# Fitting a nanobody to the helices of a DUF5610 protein

A protein surface that mixes charges with small, nonpolar residues asks a binder to cover the hydrophobic patches without stranding the charged groups away from water. The target here, a DUF5610 domain-containing protein from Alphaproteobacteria, posed that problem on a largely helical site, where glutamates and arginines lay among glycines, prolines and leucines.

Every structure and binding outcome below was computed, and none was measured.

Target sequence: MGTSASSKGSGRDQPLVPPWADDEPGKPLPQAEPKRFKAFRQSFGKYLQTRDPRDLQGSLGHYARTATGGSSVGPRRFGSVYNTGGDLYSVLSSLGGDGTIADDRGLSQASLTGQPLDVVCQRLSEALAPANGDADRIRASIDQAMIEILGENEFDPARLDEETIQRILGEYLSQSVFQEIVEEVGGSWATGTETSTPEAEGALLETIRAVIEVNLGPRLEGKGKIVQADIRQFMRETINEVWATWEAYGE

Starting nanobody: EVQLLESGGGLVQPGGSLRLSCAASGRTFSRQAMGWFRQAPGKGREFVATITYFFLSTYYGDSVKGRFTISRDNSKNTAYLQMNSLRAEDTAVYYCAAGKPELSLFESEDEVEYWGQGTQVTVSS

Here is the predicted structure of the unmutated complex.
Amino acid sequence: MGTSASSKGSGRDQPLVPPWADDEPGKPLPQAEPKRFKAFRQSFGKYLQTRDPRDLQGSLGHYARTATGGSSVGPRRFGSVYNTGGDLYSVLSSLGGDGTIADDRGLSQASLTGQPLDVVCQRLSEALAPANGDADRIRASIDQAMIEILGENEFDPARLDEETIQRILGEYLSQSVFQEIVEEVGGSWATGTETSTPEAEGALLETIRAVIEVNLGPRLEGKGKIVQADIRQFMRETINEVWATWEAYGE
Amino acid sequence: EVQLLESGGGLVQPGGSLRLSCAASGRTFSRQAMGWFRQAPGKGREFVATITYFFLSTYYGDSVKGRFTISRDNSKNTAYLQMNSLRAEDTAVYYCAAGKPELSLFESEDEVEYWGQGTQVTVSS
């Protein structure tokens, strides 16, 4: 399958959602707007100069409304993310419990316990990433989520209580949205100040986390162990709310 | 109804430490950001710190960065502010705050939904 570069080639002749990523395959897609990323990239570029949070919000408004085709379309791009997120939850929940599901995937508690976290992340990513154009972004999202929540300590399955697993899932979802946006902006318009790009990316990620914070947490809390299909649905619903929130920016 | 019960204030020498606590009561509070503002004599309220509910992300006012650490225990609906390397200018009434439920964090008074009654922190040289 193609690379992350084929996603960056999402010009005006490409569908808004690649068929292999579509969460609603067979449902018609609207025609992509000409130059659909122009307003987003211009607003994001302005944000890079001003560092005003309102300019960042405005750029996300353009991203949701025009670049991705709106709240009825943009979340469809994340089908592989939802599927892998369900698998990730199930495997982590298993690792924190009896280990059976993780063992069936070749991810035994014994083989992972005490390993450096980067080794564990690599094995998780290899086992769970889809065989499609989202593979690299999903691997990065899993890696960053695990590191952010568990730290750079040796892997200890005893730390995988339900609350911790839910935080990993939330960060995974945040990272998945972040990775998609970062790929679309590329490096070509970040020329000017290399020292400001990490700060801008951090602010973008925090903006994504803010919306996921208020939407995913309530869906997960107090349910005990959650079945994989419900996890996928909760992530889908959360991303729908992210797009709805962003569409409202600048209105 | 949500109530914020504050404790931990007092008198301390410069360079000393204090730990403030803020316990929230009410079933509807389980998902709100928590944090502190402070008000020195003759001044307006100044943002000190906030911590989000789900991700536990922390944010600090510039004047306290590196010296104060905010944390929370969601099972007790309680936030903590560890204040180290205290200075005379930290003398203020510290107000626990809970953010509006639609916001993940707060940095200004208009983003706050509930306020505590305040606790005095005095750093005497």

Residues are numbered sequentially along each chain, without an antibody numbering scheme. At the start, the nanobody's CDR2 loop made most of the contacts, with residues 53 to 55 hydrogen bonding through the backbone to the target's Glu213. CDR1 touched the target's Pro218 and Glu221, and CDR3 its Ala210 and Glu213. Each mutant was built on, and compared with, the best design so far.

## Phenylalanine 54 to leucine and glutamate 102 to phenylalanine

Predicted binding was weaker with this pair of mutations. In CDR2, Phe54 had spread across the target's Gln166, Arg167, Gly170, Gly217 and Leu220. Leucine no longer reached the glycines or Leu220, and lost a backbone hydrogen bond to Arg167. CDR3 position 102 only grazed the target's Val214, before and after. The smaller footprint at 54 seemed the likelier cause, though the pair could not establish that. The starting design stayed.

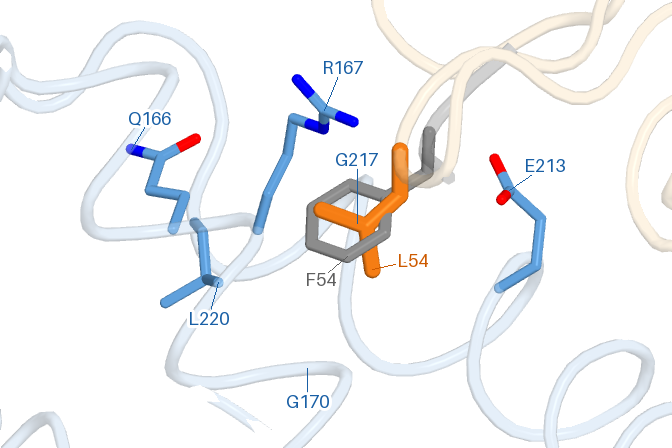
Phenylalanine 54 to leucine near target Gln166, Gly170, Gly217 and Leu220, with the old side chain gray, the new one orange and the target's residues blue. Throughout, dashed lines are the polar contacts of just the one model drawn; the text counts only contacts that most of the models share.

## Tyrosine 53 to tryptophan and phenylalanine 55 to leucine

Together, these CDR2 mutations were predicted to improve binding. Trp53 gave up tyrosine's hydrogen bond to the target's Glu221, but still lay against that residue and also covered Gly217. Leu55 touched less than phenylalanine had, retaining the target's Gly170 and Arg209. Both kept their backbone bonds to Glu213, while neighboring Phe54 gained the target's Leu216 and lost its backbone bond to Arg167.

Glycine leaves a helix's backbone exposed, which may have suited the broad tryptophan ring, but neither mutation was tested alone. Both were carried forward.

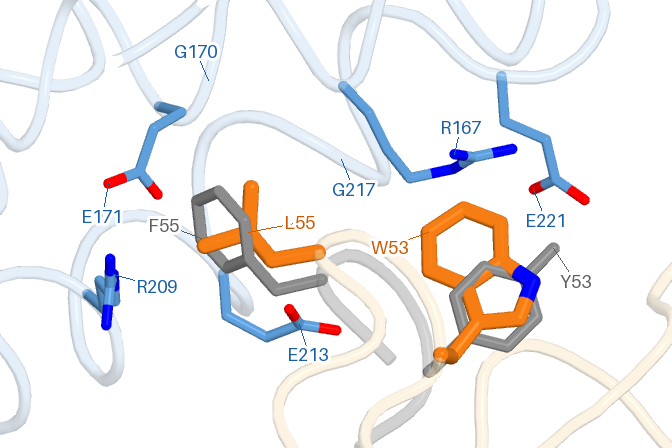
Tyrosine 53 to tryptophan and phenylalanine 55 to leucine, with target Gly170, Arg209, Glu213, Gly217 and Glu221.

## Arginine 31 to tyrosine

This CDR1 mutation made predicted binding stronger. Arg31 had rested on the target's Pro218 and formed a salt bridge with Glu221. Tyrosine kept the proline contact and reached Glu221 with a hydrogen bond instead. CDR3 also gained contacts, including a hydrogen bond from Ser104 to the target's Glu206.

Exposed salt bridges often contribute little because water competes for both charges, whereas aromatic rings stack well on proline, which may explain the gain. Tyr31 joined the best design so far.

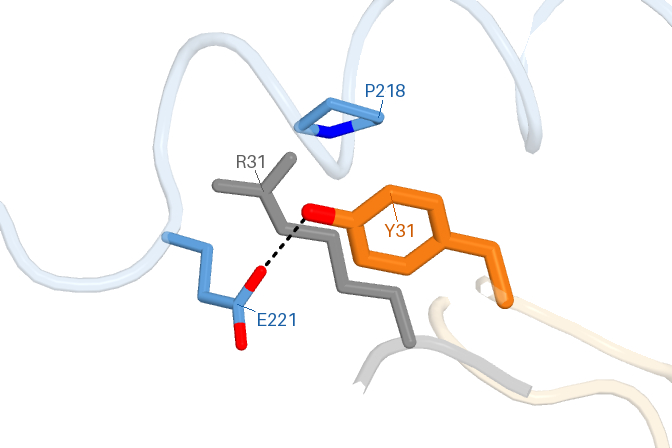
Arginine 31 to tyrosine beside target Pro218 and Glu221.

## Phenylalanine 106 to tyrosine

Adding a hydroxyl to this CDR3 ring was expected to hurt. Tyr106 still lay on the target's Pro53 and Arg54, and even added a hydrogen bond to Gln57. Elsewhere, however, Tyr59 lost its bond to the target's Arg209, Ser104 its bond to Glu206, and Leu105 its contact with Pro53. The new bond may have come at the cost of the surrounding fit, and Phe106 was retained.

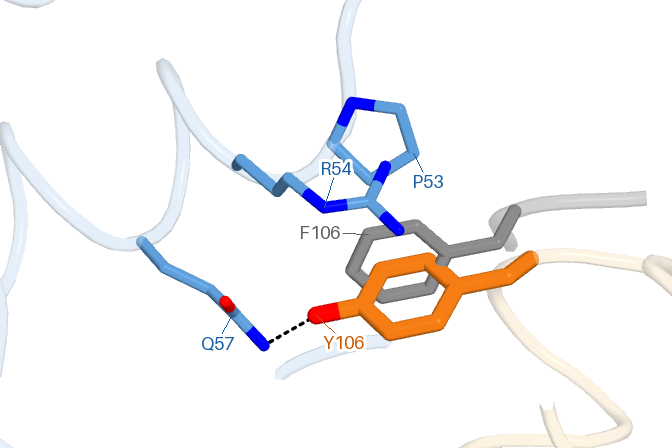
Phenylalanine 106 to tyrosine with target Pro53, Arg54 and Gln57.

## Serine 104 to tryptophan

Predicted binding was much weaker. In place of serine's hydrogen bond to the target's Glu206, the large CDR3 ring settled against Ala210 and Val214. The whole nanobody shifted, and Trp53 lost its packing on the target's Gly217 and Glu221. Tryptophan apparently could not fit without disturbing the rest of the interface, so serine stayed.

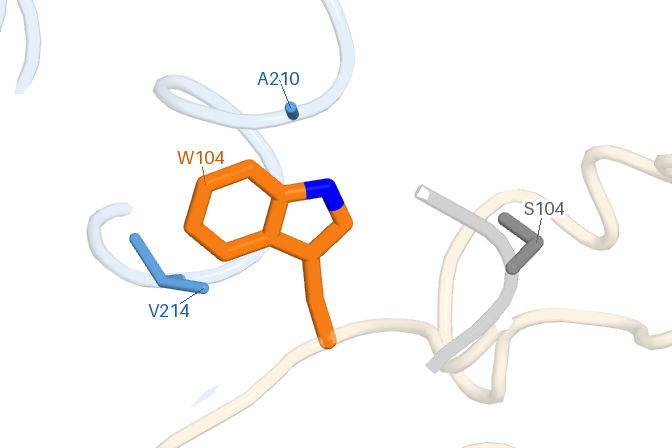
Serine 104 to tryptophan near target Ala210 and Val214, with the old binder laid onto the new pose.

## Serine 104 to histidine

Histidine was also predicted to impair binding greatly. It gave up the bond to the target's Glu206 and lay against Val214 and Pro218. The pose moved again, pulling the nanobody's Tyr59 off Glu206 and Arg209. That both a polar ring and a largely nonpolar one displaced the binder suggested a shortage of room at 104. This mutant was dropped too.

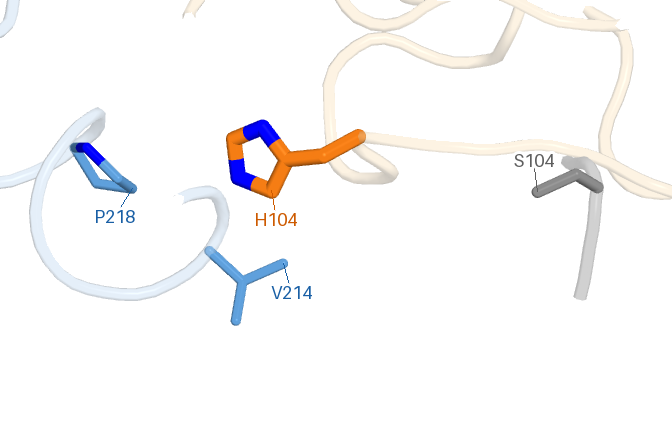
Serine 104 to histidine near target Val214 and Pro218, with the old binder laid onto the new pose.

## Phenylalanine 54 to leucine

Made alone, this mutation was predicted to be harmful. Leucine kept the target's Gln166 and Leu216 and gained a backbone bond to Arg167, but stopped packing against Gly170, Glu213, Gly217 and Leu220. A flat ring probably spanned this glycine-lined patch better than a shorter, branched chain could. The result agreed with the earlier double mutant, and Phe54 remained.

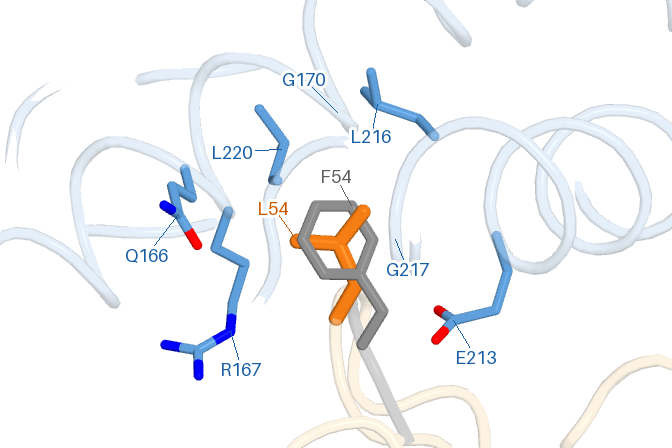
Phenylalanine 54 to leucine among target Gln166, Gly170, Leu216, Gly217 and Leu220.

## Tyrosine 59 to histidine

This CDR2 swap was predicted to be harmless, though no better. Histidine preserved tyrosine's packing on the target's Glu206 but not its hydrogen bond to Arg209. Ser104's bond to Glu206 also disappeared, suggesting that neither bond was essential on its own. With nothing gained, Tyr59 was kept.

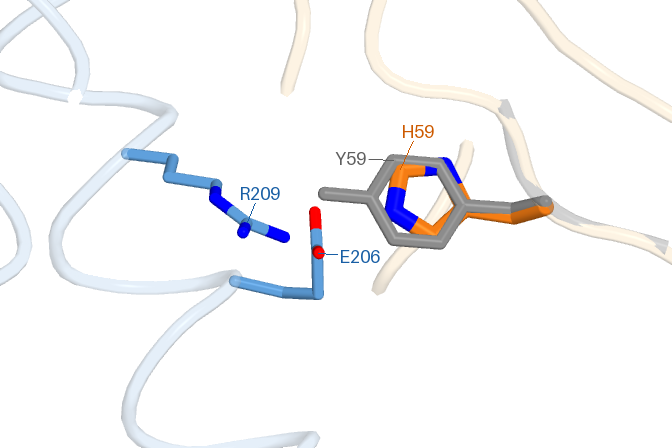
Tyrosine 59 to histidine beside target Glu206 and Arg209.

## Phenylalanine 54 to tryptophan and leucine 105 to phenylalanine

These two enlargements left predicted binding far weaker. Trp54 touched the same target residues as phenylalanine had. In CDR3, Leu105 had nestled against the target's Pro53, Ala203 and Glu206, with a backbone bond to the glutamate, whereas Phe105 found no stable contact. The pose also shifted. The lost contacts pointed toward 105, although tryptophan's bulk could have contributed. Neither mutation was kept.

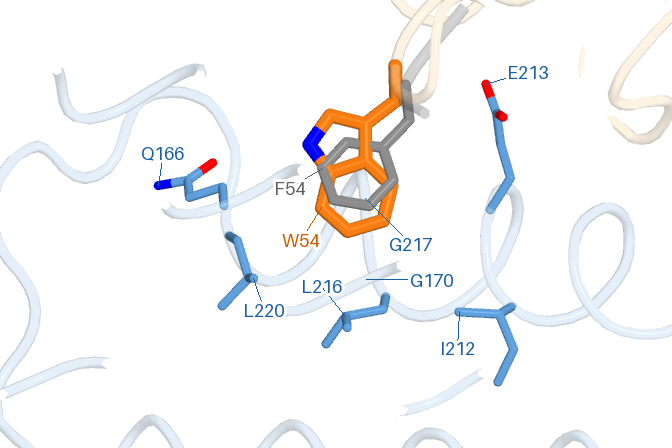
Phenylalanine 54 to tryptophan with target Gln166, Gly170, Leu216, Gly217 and Leu220.

## Tyrosine 31 to aspartate

Aspartate was expected to hurt considerably. It lost both the packing on the target's Pro218 and the hydrogen bond to Glu221, with no lasting contact in their place. Tyrosine and arginine could each cover the proline and donate a hydrogen bond to the glutamate. Aspartate was probably too short for the first job, and its negative charge was ill suited to the second. Tyr31 stayed.

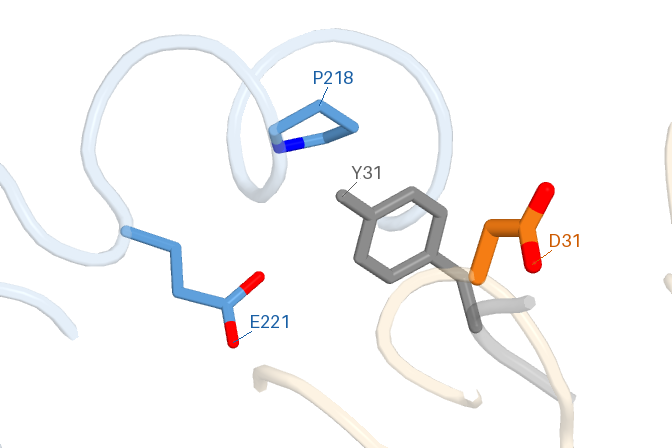
Tyrosine 31 to aspartate near target Pro218 and Glu221.

## Tyrosine 31 to arginine and leucine 105 to tyrosine

This combination was predicted to impair binding. Arg31 restored the salt bridge to the target's Glu221, while Tyr105, like phenylalanine before it, lost leucine's hold on Pro53, Ala203 and Glu206. Arginine had already fared worse than tyrosine at 31, so the loss could not be pinned on 105 alone. Both mutations were discarded.

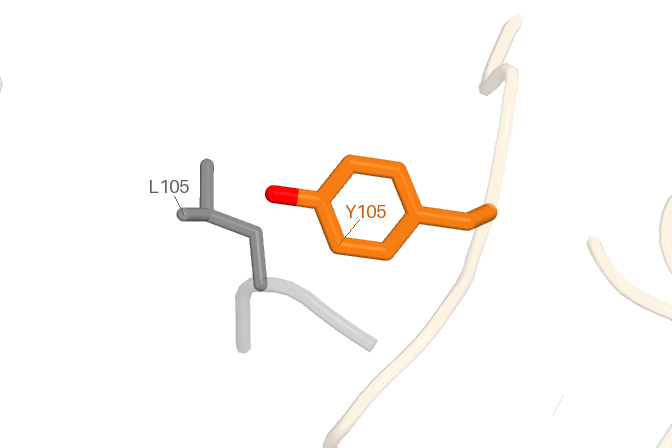
Leucine 105 to tyrosine, with the old binder laid onto the new pose and no target residue near enough to draw.

## Leucine 55 to arginine and glutamate 102 to valine

Predicted binding fell sharply with this pair. Leu55 had sat against the target's Gly170 and Arg209, and Glu102 against Ala210. The mutant could not be placed reliably on the target, so its contacts offered no explanation. A positive charge beside Arg209 was a plausible problem, but valine's role remained unknown. The pair was set aside.

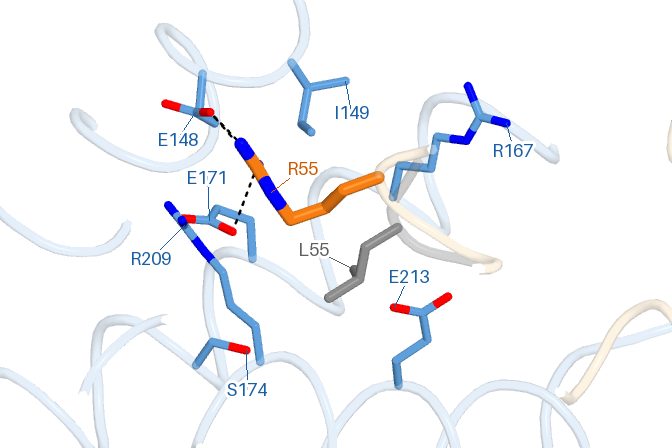
Leucine 55 to arginine with target Arg167, Glu171, Arg209 and Glu213.

## Leucine 55 to glutamate and serine 57 to tyrosine

Predicted binding was far weaker here as well, again with no trustworthy pose. Ser57, also in CDR2, had only brushed the target's Arg209. Since Leu55 had sat near both acidic and basic target residues, either charge at 55 might have met repulsion or been costly to bury. The accompanying mutations left that uncertain, and the best design so far stood.

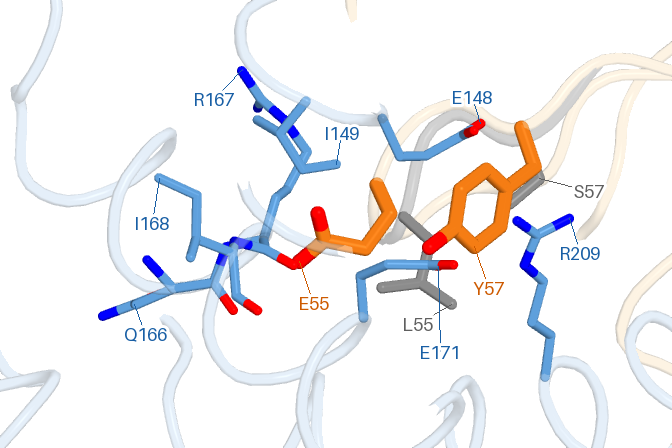
Leucine 55 to glutamate and serine 57 to tyrosine near target Arg167, Glu171 and Arg209, with the mutant laid onto the earlier design's pose.

## Leucine 56 to serine

This CDR2 mutation was predicted to be very harmful. Leu56 had leaned on the target's Arg167, which serine scarcely reached. Farther away, Phe106 lost the target's Arg54 and Tyr59 its bond to Arg209. Arginine's long carbon chain offers a nonpolar surface, and leucine may have steadied the loop by resting there. Leucine was retained.

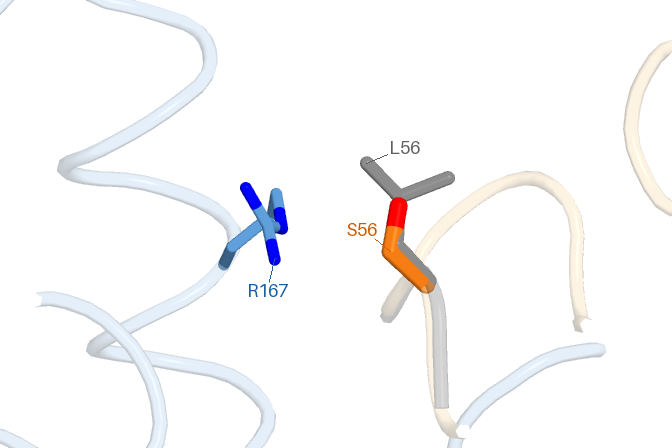
Leucine 56 to serine beside target Arg167.

## What this target wants from a binder

The best design overall carried tyrosine 53 to tryptophan, phenylalanine 55 to leucine and arginine 31 to tyrosine. Its predicted binding was much stronger than the starting nanobody's, and its interface was modelled with confidence.

Final nanobody: EVQLLESGGGLVQPGGSLRLSCAASGRTFSYQAMGWFRQAPGKGREFVATITWFLLSTYYGDSVKGRFTISRDNSKNTAYLQMNSLRAEDTAVYYCAAGKPELSLFESEDEVEYWGQGTQVTVSS

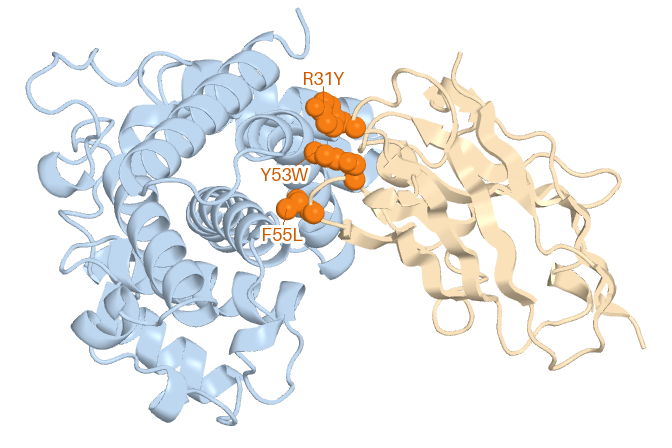
The final complex, with the target pale blue, the binder pale orange and the side chains that differ from the start as orange spheres.

The predictions favored a hydrophobic CDR2 whose backbone bonded to the target's Glu213. They preferred Phe54 across the Gly170 and Gly217 patch, Leu56 against Arg167, and Trp53 and Leu55 as a pair. In CDR1, they favored Tyr31, covering the target's Pro218 and bonding to Glu221. CDR3 did best with a small serine at 104, leucine at 105 and phenylalanine at 106, while position 59 accepted tyrosine or histidine.

They argued against rings at 104, aspartate at 31, a hydroxyl at 106, leucine at 54 and serine at 56. Charges at 55 and aromatics at 105 also looked unfavorable, though these appeared only in double mutants. Across the site, the predictions favored side chains that fit their patch without shifting the binder over those that merely added bulk or a polar bond.